Engineer: A histidine on one of the target's helices sits among several side chains of our nanobody. The target is an archaeal DUF309 domain-containing protein: MNNLARYLVRLENKQKYTPKDASSFAKQVREVLGAKEAIGHLRISSRAVEFDLFAENSPALNKSKAALEKNFARIITLKLLDKAPVPGDRLEILKEGISLFNEERFWECHEVLEQIWHPAEGEERDIIQGLILTAAAFVHAQRNRTERSIAMLKKAKQKLGTRASYQGIDLNTVRKNIDAIIDSSLPAPFQVKL

The starting nanobody, numbered sequentially rather than by an antibody scheme, is: QVQLQESGGGLVQPGGSLRLSCAASGRTISGDSMSWFRQAPGKEREFVAVANPLGGRTFYADSVQGRFTVSRDDAKNTVYLQMNSLKPEDTAVYYCAIHISEDLDDPSYYWGQGTQVTVSA

Modelled complex:
Amino acid sequence: MNNLARYLVRLENKQKYTPKDASSFAKQVREVLGAKEAIGHLRISSRAVEFDLFAENSPALNKSKAALEKNFARIITLKLLDKAPVPGDRLEILKEGISLFNEERFWECHEVLEQIWHPAEGEERDIIQGLILTAAAFVHAQRNRTERSIAMLKKAKQKLGTRASYQGIDLNTVRKNIDAIIDSSLPAPFQVKL
Amino acid sequence: QVQLQESGGGLVQPGGSLRLSCAASGRTISGDSMSWFRQAPGKEREFVAVANPLGGRTFYADSVQGRFTVSRDDAKNTVYLQMNSLKPEDTAVYYCAIHISEDLDDPSYYWGQGTQVTVSA
């Protein structure tokens, strides 16, 4: 059994890397860390270079932190993801997901919203799935997968249906932004008012 | 290919307890959502509980809230459902399900074969 702890790492993106750099950047990080499976899901936004980091213990984590900061950029987020599950409030989780979406932290947004998808039913389940697919489409964009991003936004719009709002979220605005992206073929991030 | 094996079902009297286990193989589950669903004869499969990945939250169907507890032991690659204060209405085949968060394109489940729970006097 693997005993690795999983961390979210966000490196400052002062050099303005773009999704086109994701594959090359990931290769460089793996070379510096010396373990090819030490990171996963590298994605790039205007704000950060983000990936999962796997570390066995605190010394290994600290070694990786030092190597990342020496060779690449300052770490602006380091978050342990391997905590025991706790009961939660669906509305609180929804708001957290939208906050992450507005920070262009789309991988985290997708994972957070999936938590509330499992118990959801009917139209609510479809709306939550539509929001998840919207975030996942931007993950694809951050991984330089523009065609998949657009295809996924089309699916997301279908799931979002026609309701004006859900739990304070303006779905009309979400659909309008999705339409603009589909028309332009440019998955530009947008803000969702809470 | 991930495979899920449920165990721990059986016959129990009302008010009794059972603990279901779901052992996963072919994949380390620490990053995945692990759920329990159940299906009574003639009914649709319904959600029971979810243990989201570490750092995430648990949720329960209203009908089992306060009586059932979902937990996971990622070191053993196993998820559990502790069922207390069992009622005849809890009689069903219980299924373990995994949602792989890495599959961005199609949120769906892989299912176990199920284990029977019968609550009867």

What surrounds that histidine, H118?

Analyst: The nanobody's S33, F47, V50, H99 and Y109. Every structure and binding outcome here is computed, not measured. Edited residues always belong to the nanobody, and the partners they touch to the target.

Engineer: Take L104I with D105Y, in CDR3. L104 rests against W107, H110, A136, V139 and H140, while D105 hydrogen-bonds to H140 and touches M152.

Analyst: Predicted affinity falls sharply. I104 keeps only A136, and Y105 just grazes M152. The loop seems to lose its seat, though either edit could be responsible.

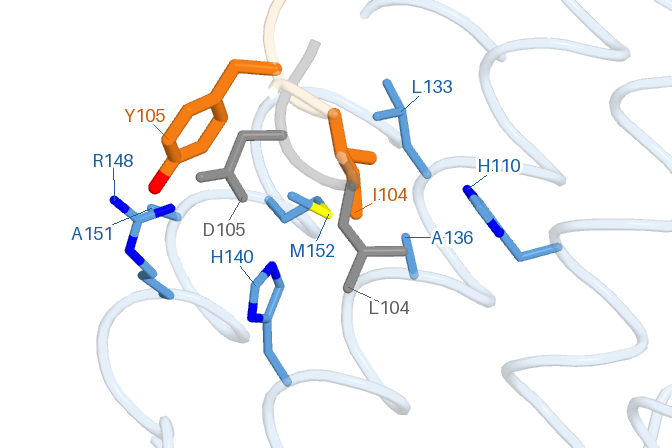
L104I and D105Y near H110, A136, H140 and M152, with old side chains gray, new ones orange and target residues blue. Throughout, dashed lines are the polar contacts of just the one model drawn; the text counts only contacts that most of the models share.

Engineer: What about L54I with H99R? L54, in CDR2, brushes L81, D82 and K83. H99, in CDR3, hydrogen-bonds to E114 and touches W117 and H118.

Analyst: Computed binding goes down. I54 meets L81 and D82, and R99 forms a salt bridge with E114 but leaves W117. These contacts don't clearly explain the drop.

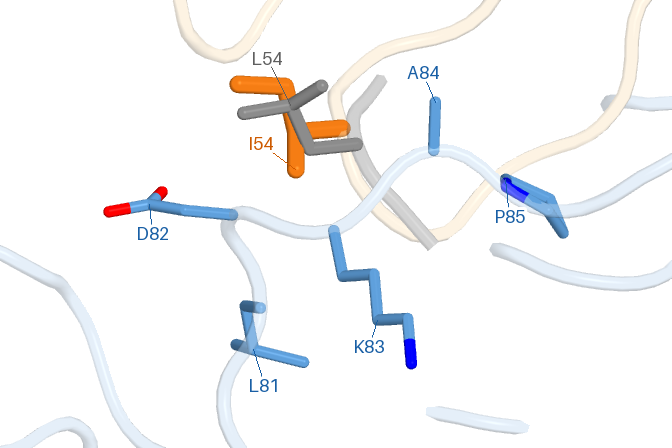
L54I beside the target's L81, D82 and K83.

Engineer: And A51Y, G56N and R57N, all in CDR2? A51 has no steady partner and G56 skims Q115. R57 lies along P87, G88 and I93, its backbone bonded to Q115.

Analyst: Predicted binding is far weaker, with no reliable placement. Losing arginine's reach may matter, or tyrosine may crowd the loop.

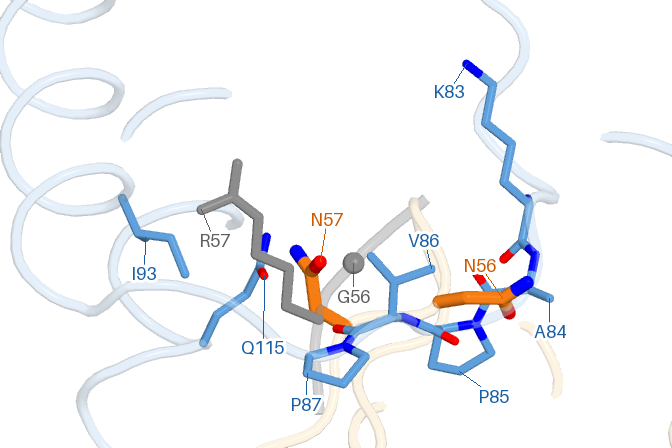
R57N and G56N near P87, I93 and Q115, with the mutant laid onto the baseline's pose.

Engineer: S35I with P107M? In CDR1, S35 hardly reaches H118. In CDR3, P107 sits against W117 and Q129.

Analyst: Predicted affinity rises, making this mutant the baseline. I35 leans on H118, and M107 adds I132 and L133 to proline's partners. The longer, flexible methionine plausibly fills a hydrophobic patch, but the edits share the credit.

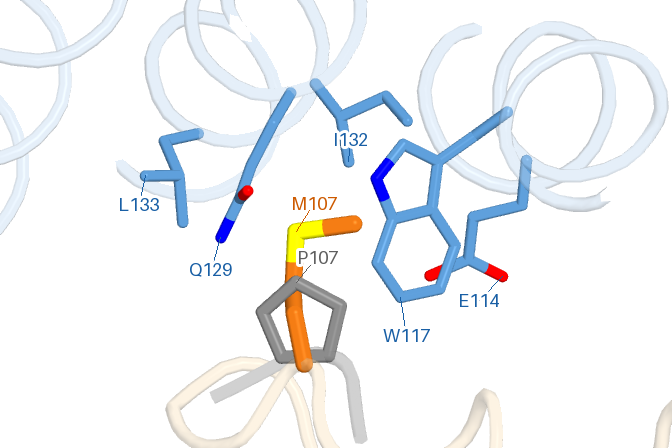
P107M among the target's W117, Q129, I132 and L133.

Engineer: How do L54R, G55W and T58L fare in CDR2? L54 now touches L81 and K83, G55 grazes that stretch, and T58 pairs backbones with V86.

Analyst: Computed binding is about level, so the baseline stays. W55 reaches L81 and V112, and L58 keeps the backbone bond and adds P85. R54 pairs with E111 but approaches positive R6, so gains and costs may cancel.

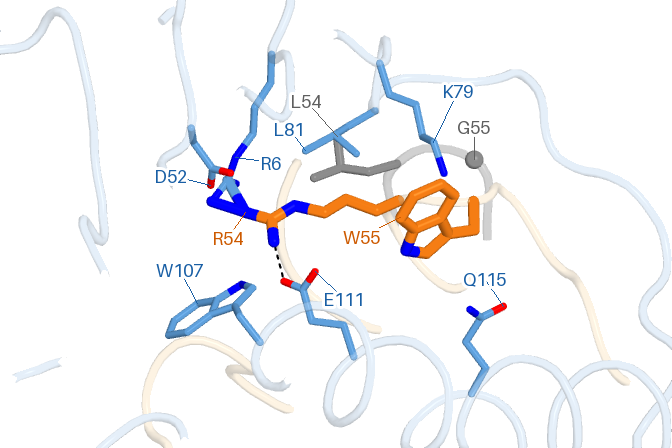
L54R and G55W near the target's R6, L81 and E111.

Engineer: G56D with L104F? G56 bonds backbone to backbone with V86, and L104 occupies its pocket between W107 and H140.

Analyst: This mutant is predicted to bind much more weakly. F104 keeps leucine's partners and D56 gains a salt bridge with K79, but the nanobody's R57 loses its backbone bond to Q115. Replacing flexible glycine may distort CDR2.

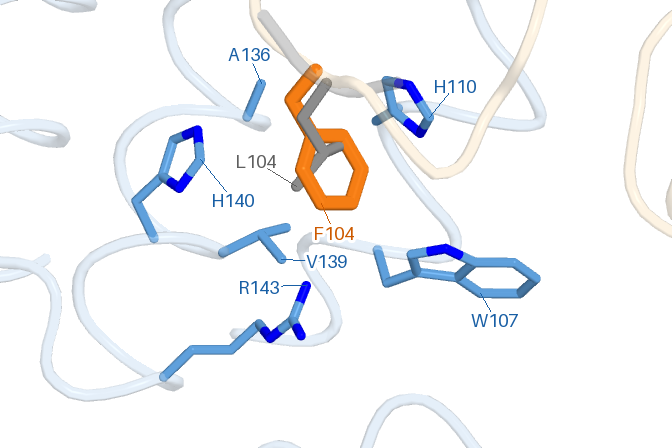
L104F among the target's W107, H110, A136, V139 and H140.

Engineer: L54E with F59N, in CDR2? L54 touches L81 and K83, and F59 covers R90, I93, Q115, I116 and P119.

Analyst: They are predicted to diminish binding. E54 lies against the similarly charged D82, and N59 only skims Q115 and P119. Both swaps give up nonpolar contact, a possible cause.

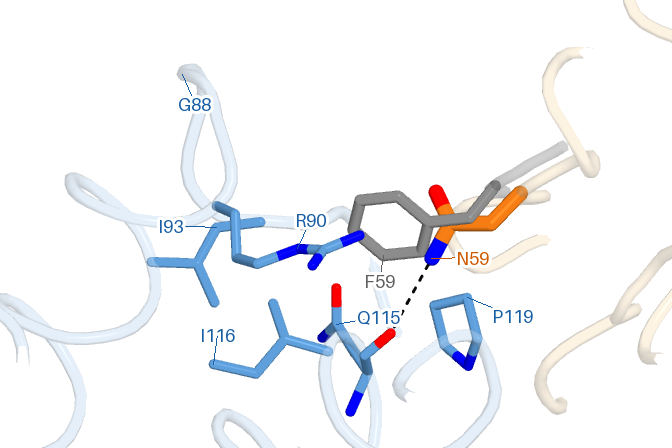
F59N near the target's R90, I93, Q115 and P119.

Engineer: V50T with L104W? V50, in CDR2, touches H118, and L104 is in the same pocket.

Analyst: Predicted affinity is essentially unchanged, and neither edit is kept. T50 eases away from H118. W104 hydrogen-bonds to H110 and E114 while the nanobody's S101 loses its bonds to both, which looks like an even trade.

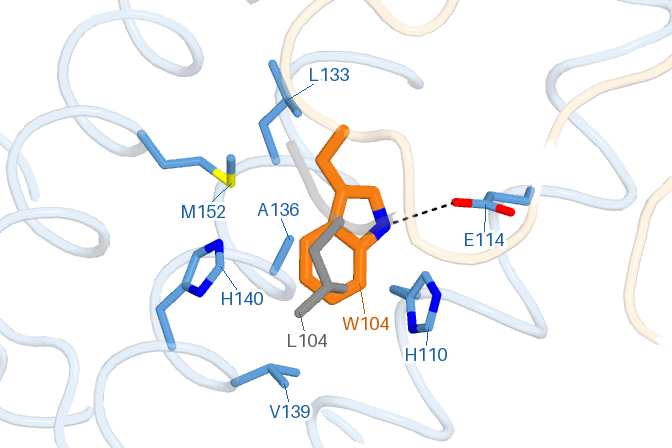
L104W near the target's H110, E114, H140 and M152.

Engineer: R57V, L104E and Y109H? R57 spans V86 to G88 plus I93, and L104 fills its pocket. Y109, in CDR3, rests on W117 and hydrogen-bonds to H118 and R125.

Analyst: Computed binding goes down steeply, and no dependable arrangement emerges. Burying a carboxylate in a largely nonpolar pocket is probably costly, but three contact points change together.

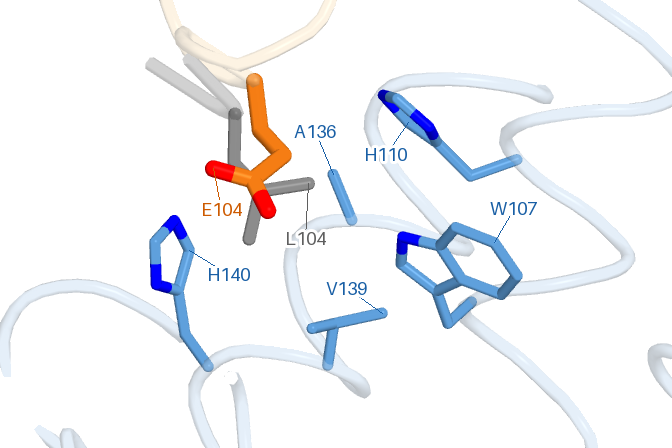
L104E beside the target's W107, A136, V139 and H140.

Engineer: S33K with S101I? S33, in CDR1, hydrogen-bonds to H118, and S101, in CDR3, to H110 and E114.

Analyst: Predicted binding is much weaker, and the binder's position is uncertain. Each edit replaces a small hydroxyl with something bulkier, perhaps where there is no room.

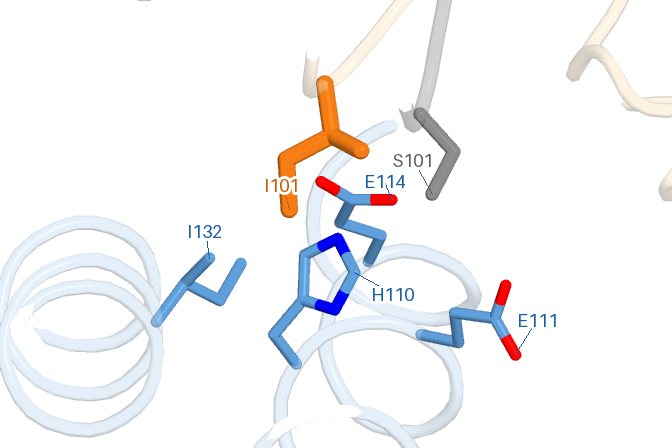
S101I near H110 and E114, with the mutant laid onto the baseline's pose.

Engineer: G31D, H99R and L104I together? G31, in CDR1, has no lasting contact. H99 bonds to E114 and touches W117 and H118, and L104 has its usual pocket.

Analyst: The trio is predicted to boost binding and becomes the baseline. D31 forms a salt bridge with R6, R99 forms one with E114, and I104 keeps leucine's partners. H99R and L104I each appeared in losing mutants, so the new acid is a tempting explanation, though their companions and the background differ too.

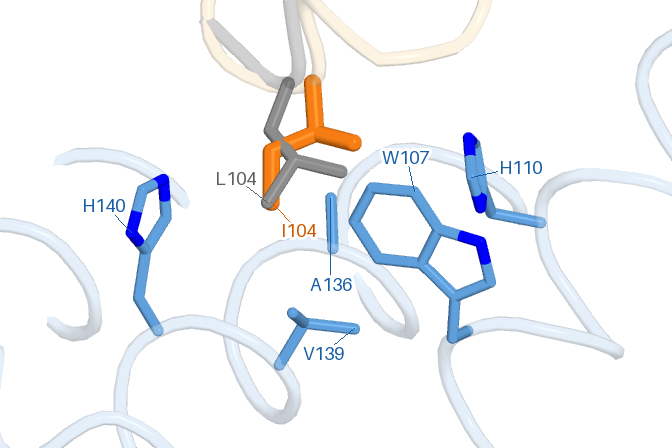
L104I among the target's W107, H110, A136, V139 and H140.

Engineer: V50L with D105I? V50 touches H118, while D105 hydrogen-bonds to H140 and pairs with R148.

Analyst: Predicted affinity falls a long way, leaving no trustworthy pose. Isoleucine cannot make aspartate's polar bonds, and leucine may crowd H118.

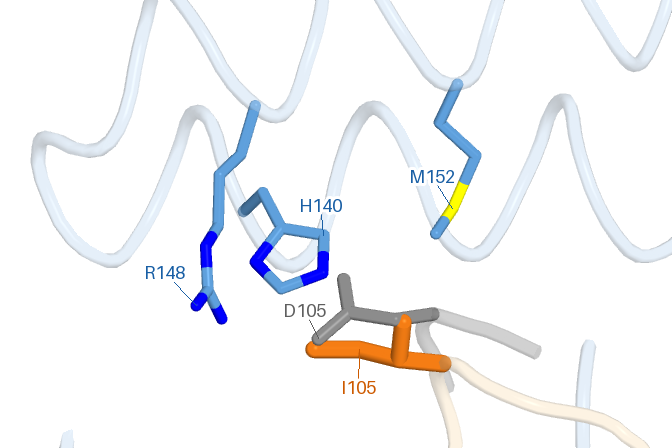
D105I near the target's H140, R148 and M152.

Engineer: I35S with F59P? I35 leans on H118, and F59 now touches R90 and P119.

Analyst: This mutant is predicted to bind more tightly and takes over as the baseline. The pose shifts: the restored S35 hydrogen-bonds to H118, and P59 meets Q115 and P119. The nanobody's D31 gains a bond to H41, and its N52 one to the E111 backbone. Smaller side chains may let the binder settle differently.

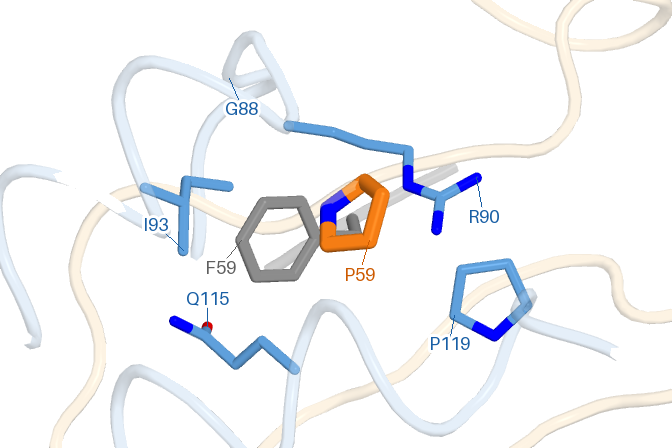
F59P near R90, Q115 and P119, with the old binder laid onto the new pose.

Engineer: S35N with N52H? S35 bonds to H118. N52, in CDR2, bonds to the E111 backbone and touches Q115.

Analyst: Computed binding goes down heavily, without a convincing fit. Both replacements are polar, but their shapes may not suit those hydrogen bonds.

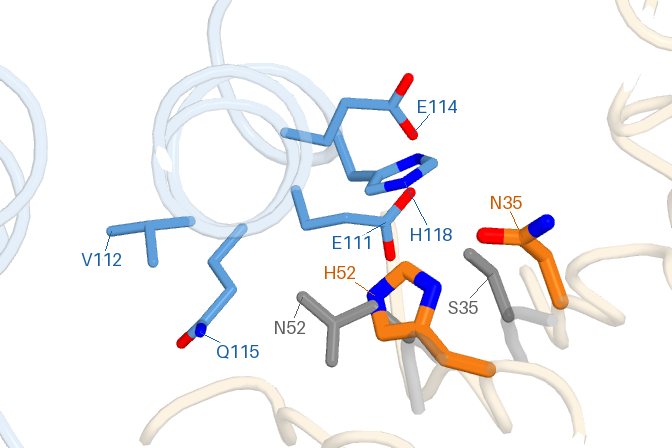
N52H and S35N near the target's E111, Q115 and H118.

Engineer: D31K, P53I and G55R? D31 binds R6 and H41, though it is near the target's acidic D52. In CDR2, P53 touches E111 and G55 brushes K83 and Q115.

Analyst: Predicted binding is far weaker, and the placement is unreliable. Positive charges could be repelled by R6 and K83, and losing proline may loosen the loop.

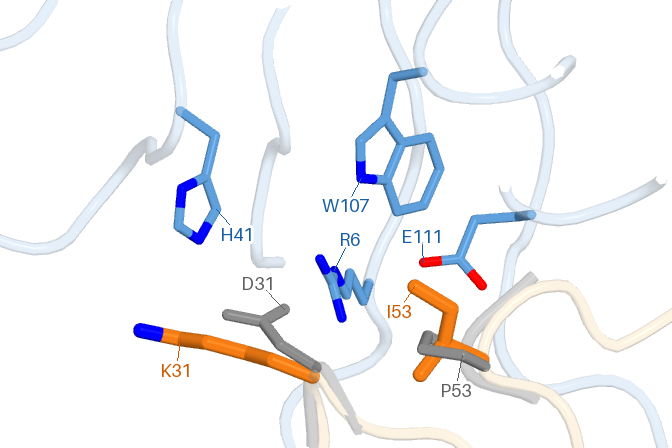
D31K and P53I near R6, H41 and E111, with the mutant laid onto the baseline's pose.

Engineer: R99H with E102D, in CDR3? R99 pairs with E114 and touches W117, while E102 has no steady partner.

Analyst: Predicted affinity falls markedly. H99 keeps just a hydrogen bond to E114, D102 grazes R148, and the nanobody's S33 loses its bond to H118. This pose may depend on arginine's charge and reach, though E102D could contribute.

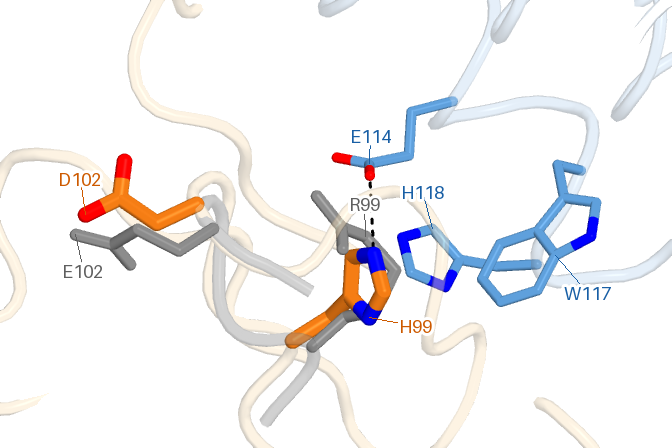
R99H and E102D, with the target's E114, W117 and H118.

Engineer: S30N with G55D? S30, in CDR1, bonds through its backbone to R6, and G55 skims K83 and Q115.

Analyst: They are predicted to diminish binding greatly. N30's backbone bonds to K83 instead, and D55 bonds to Q115, while the nanobody's S33 and T58 lose their bonds to H118 and Q115. The new contacts seem to displace existing ones.

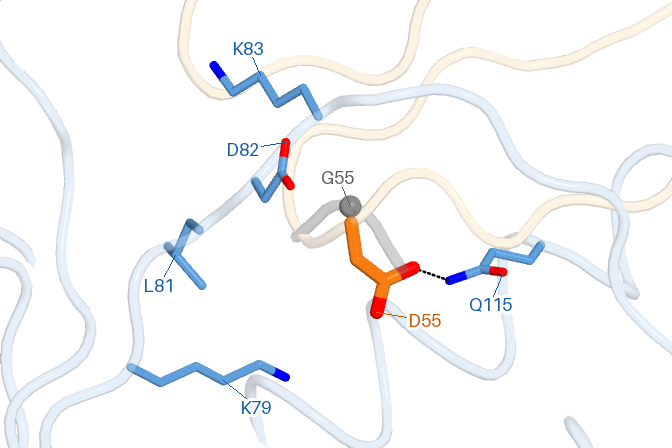
G55D near the target's D82, K83 and Q115.

Engineer: Which design comes out best overall?

Analyst: The one carrying G31D, F59P, H99R, L104I and P107M, with serine back at 35. Its modelled interface is confident, and its predicted binding is far stronger than the start's: QVQLQESGGGLVQPGGSLRLSCAASGRTISDDSMSWFRQAPGKEREFVAVANPLGGRTPYADSVQGRFTVSRDDAKNTVYLQMNSLKPEDTAVYYCAIRISEDIDDMSYYWGQGTQVTVSA

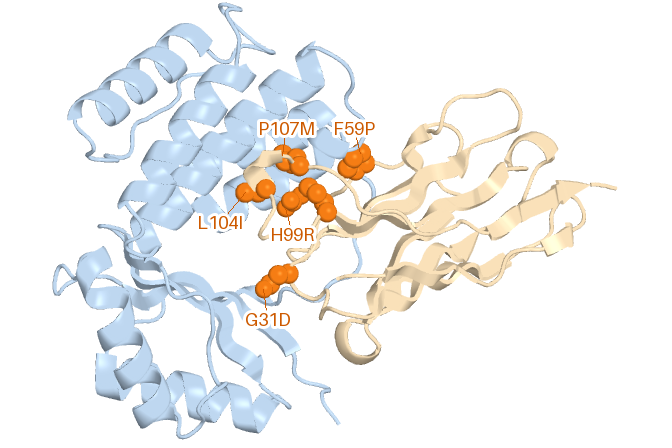
The final complex, with the target pale blue, the binder pale orange and side chains that differ from the start as orange spheres.

Engineer: So what does this target want?

Analyst: The predictions favor surrounding the target's H118 with small hydroxyls at binder positions 33 and 35, plus F47, V50 and Y109. They favor an acid at 31 facing R6 and, in this pose, arginine at 99 facing E114. Hydrophobic side chains at 104 and 107 suit the patch around I132, with aspartate retained at 105. In CDR2, they favor N52 against E111, a compact proline at 59, and G56, R57 and T58 along the target's P85 to G88 loop.

They disfavor charge at 104, lysine at 31, bulk at 33 or 101, and replacing G56, R57 or D105. Each of those edits comes with others, so these warnings remain inferences.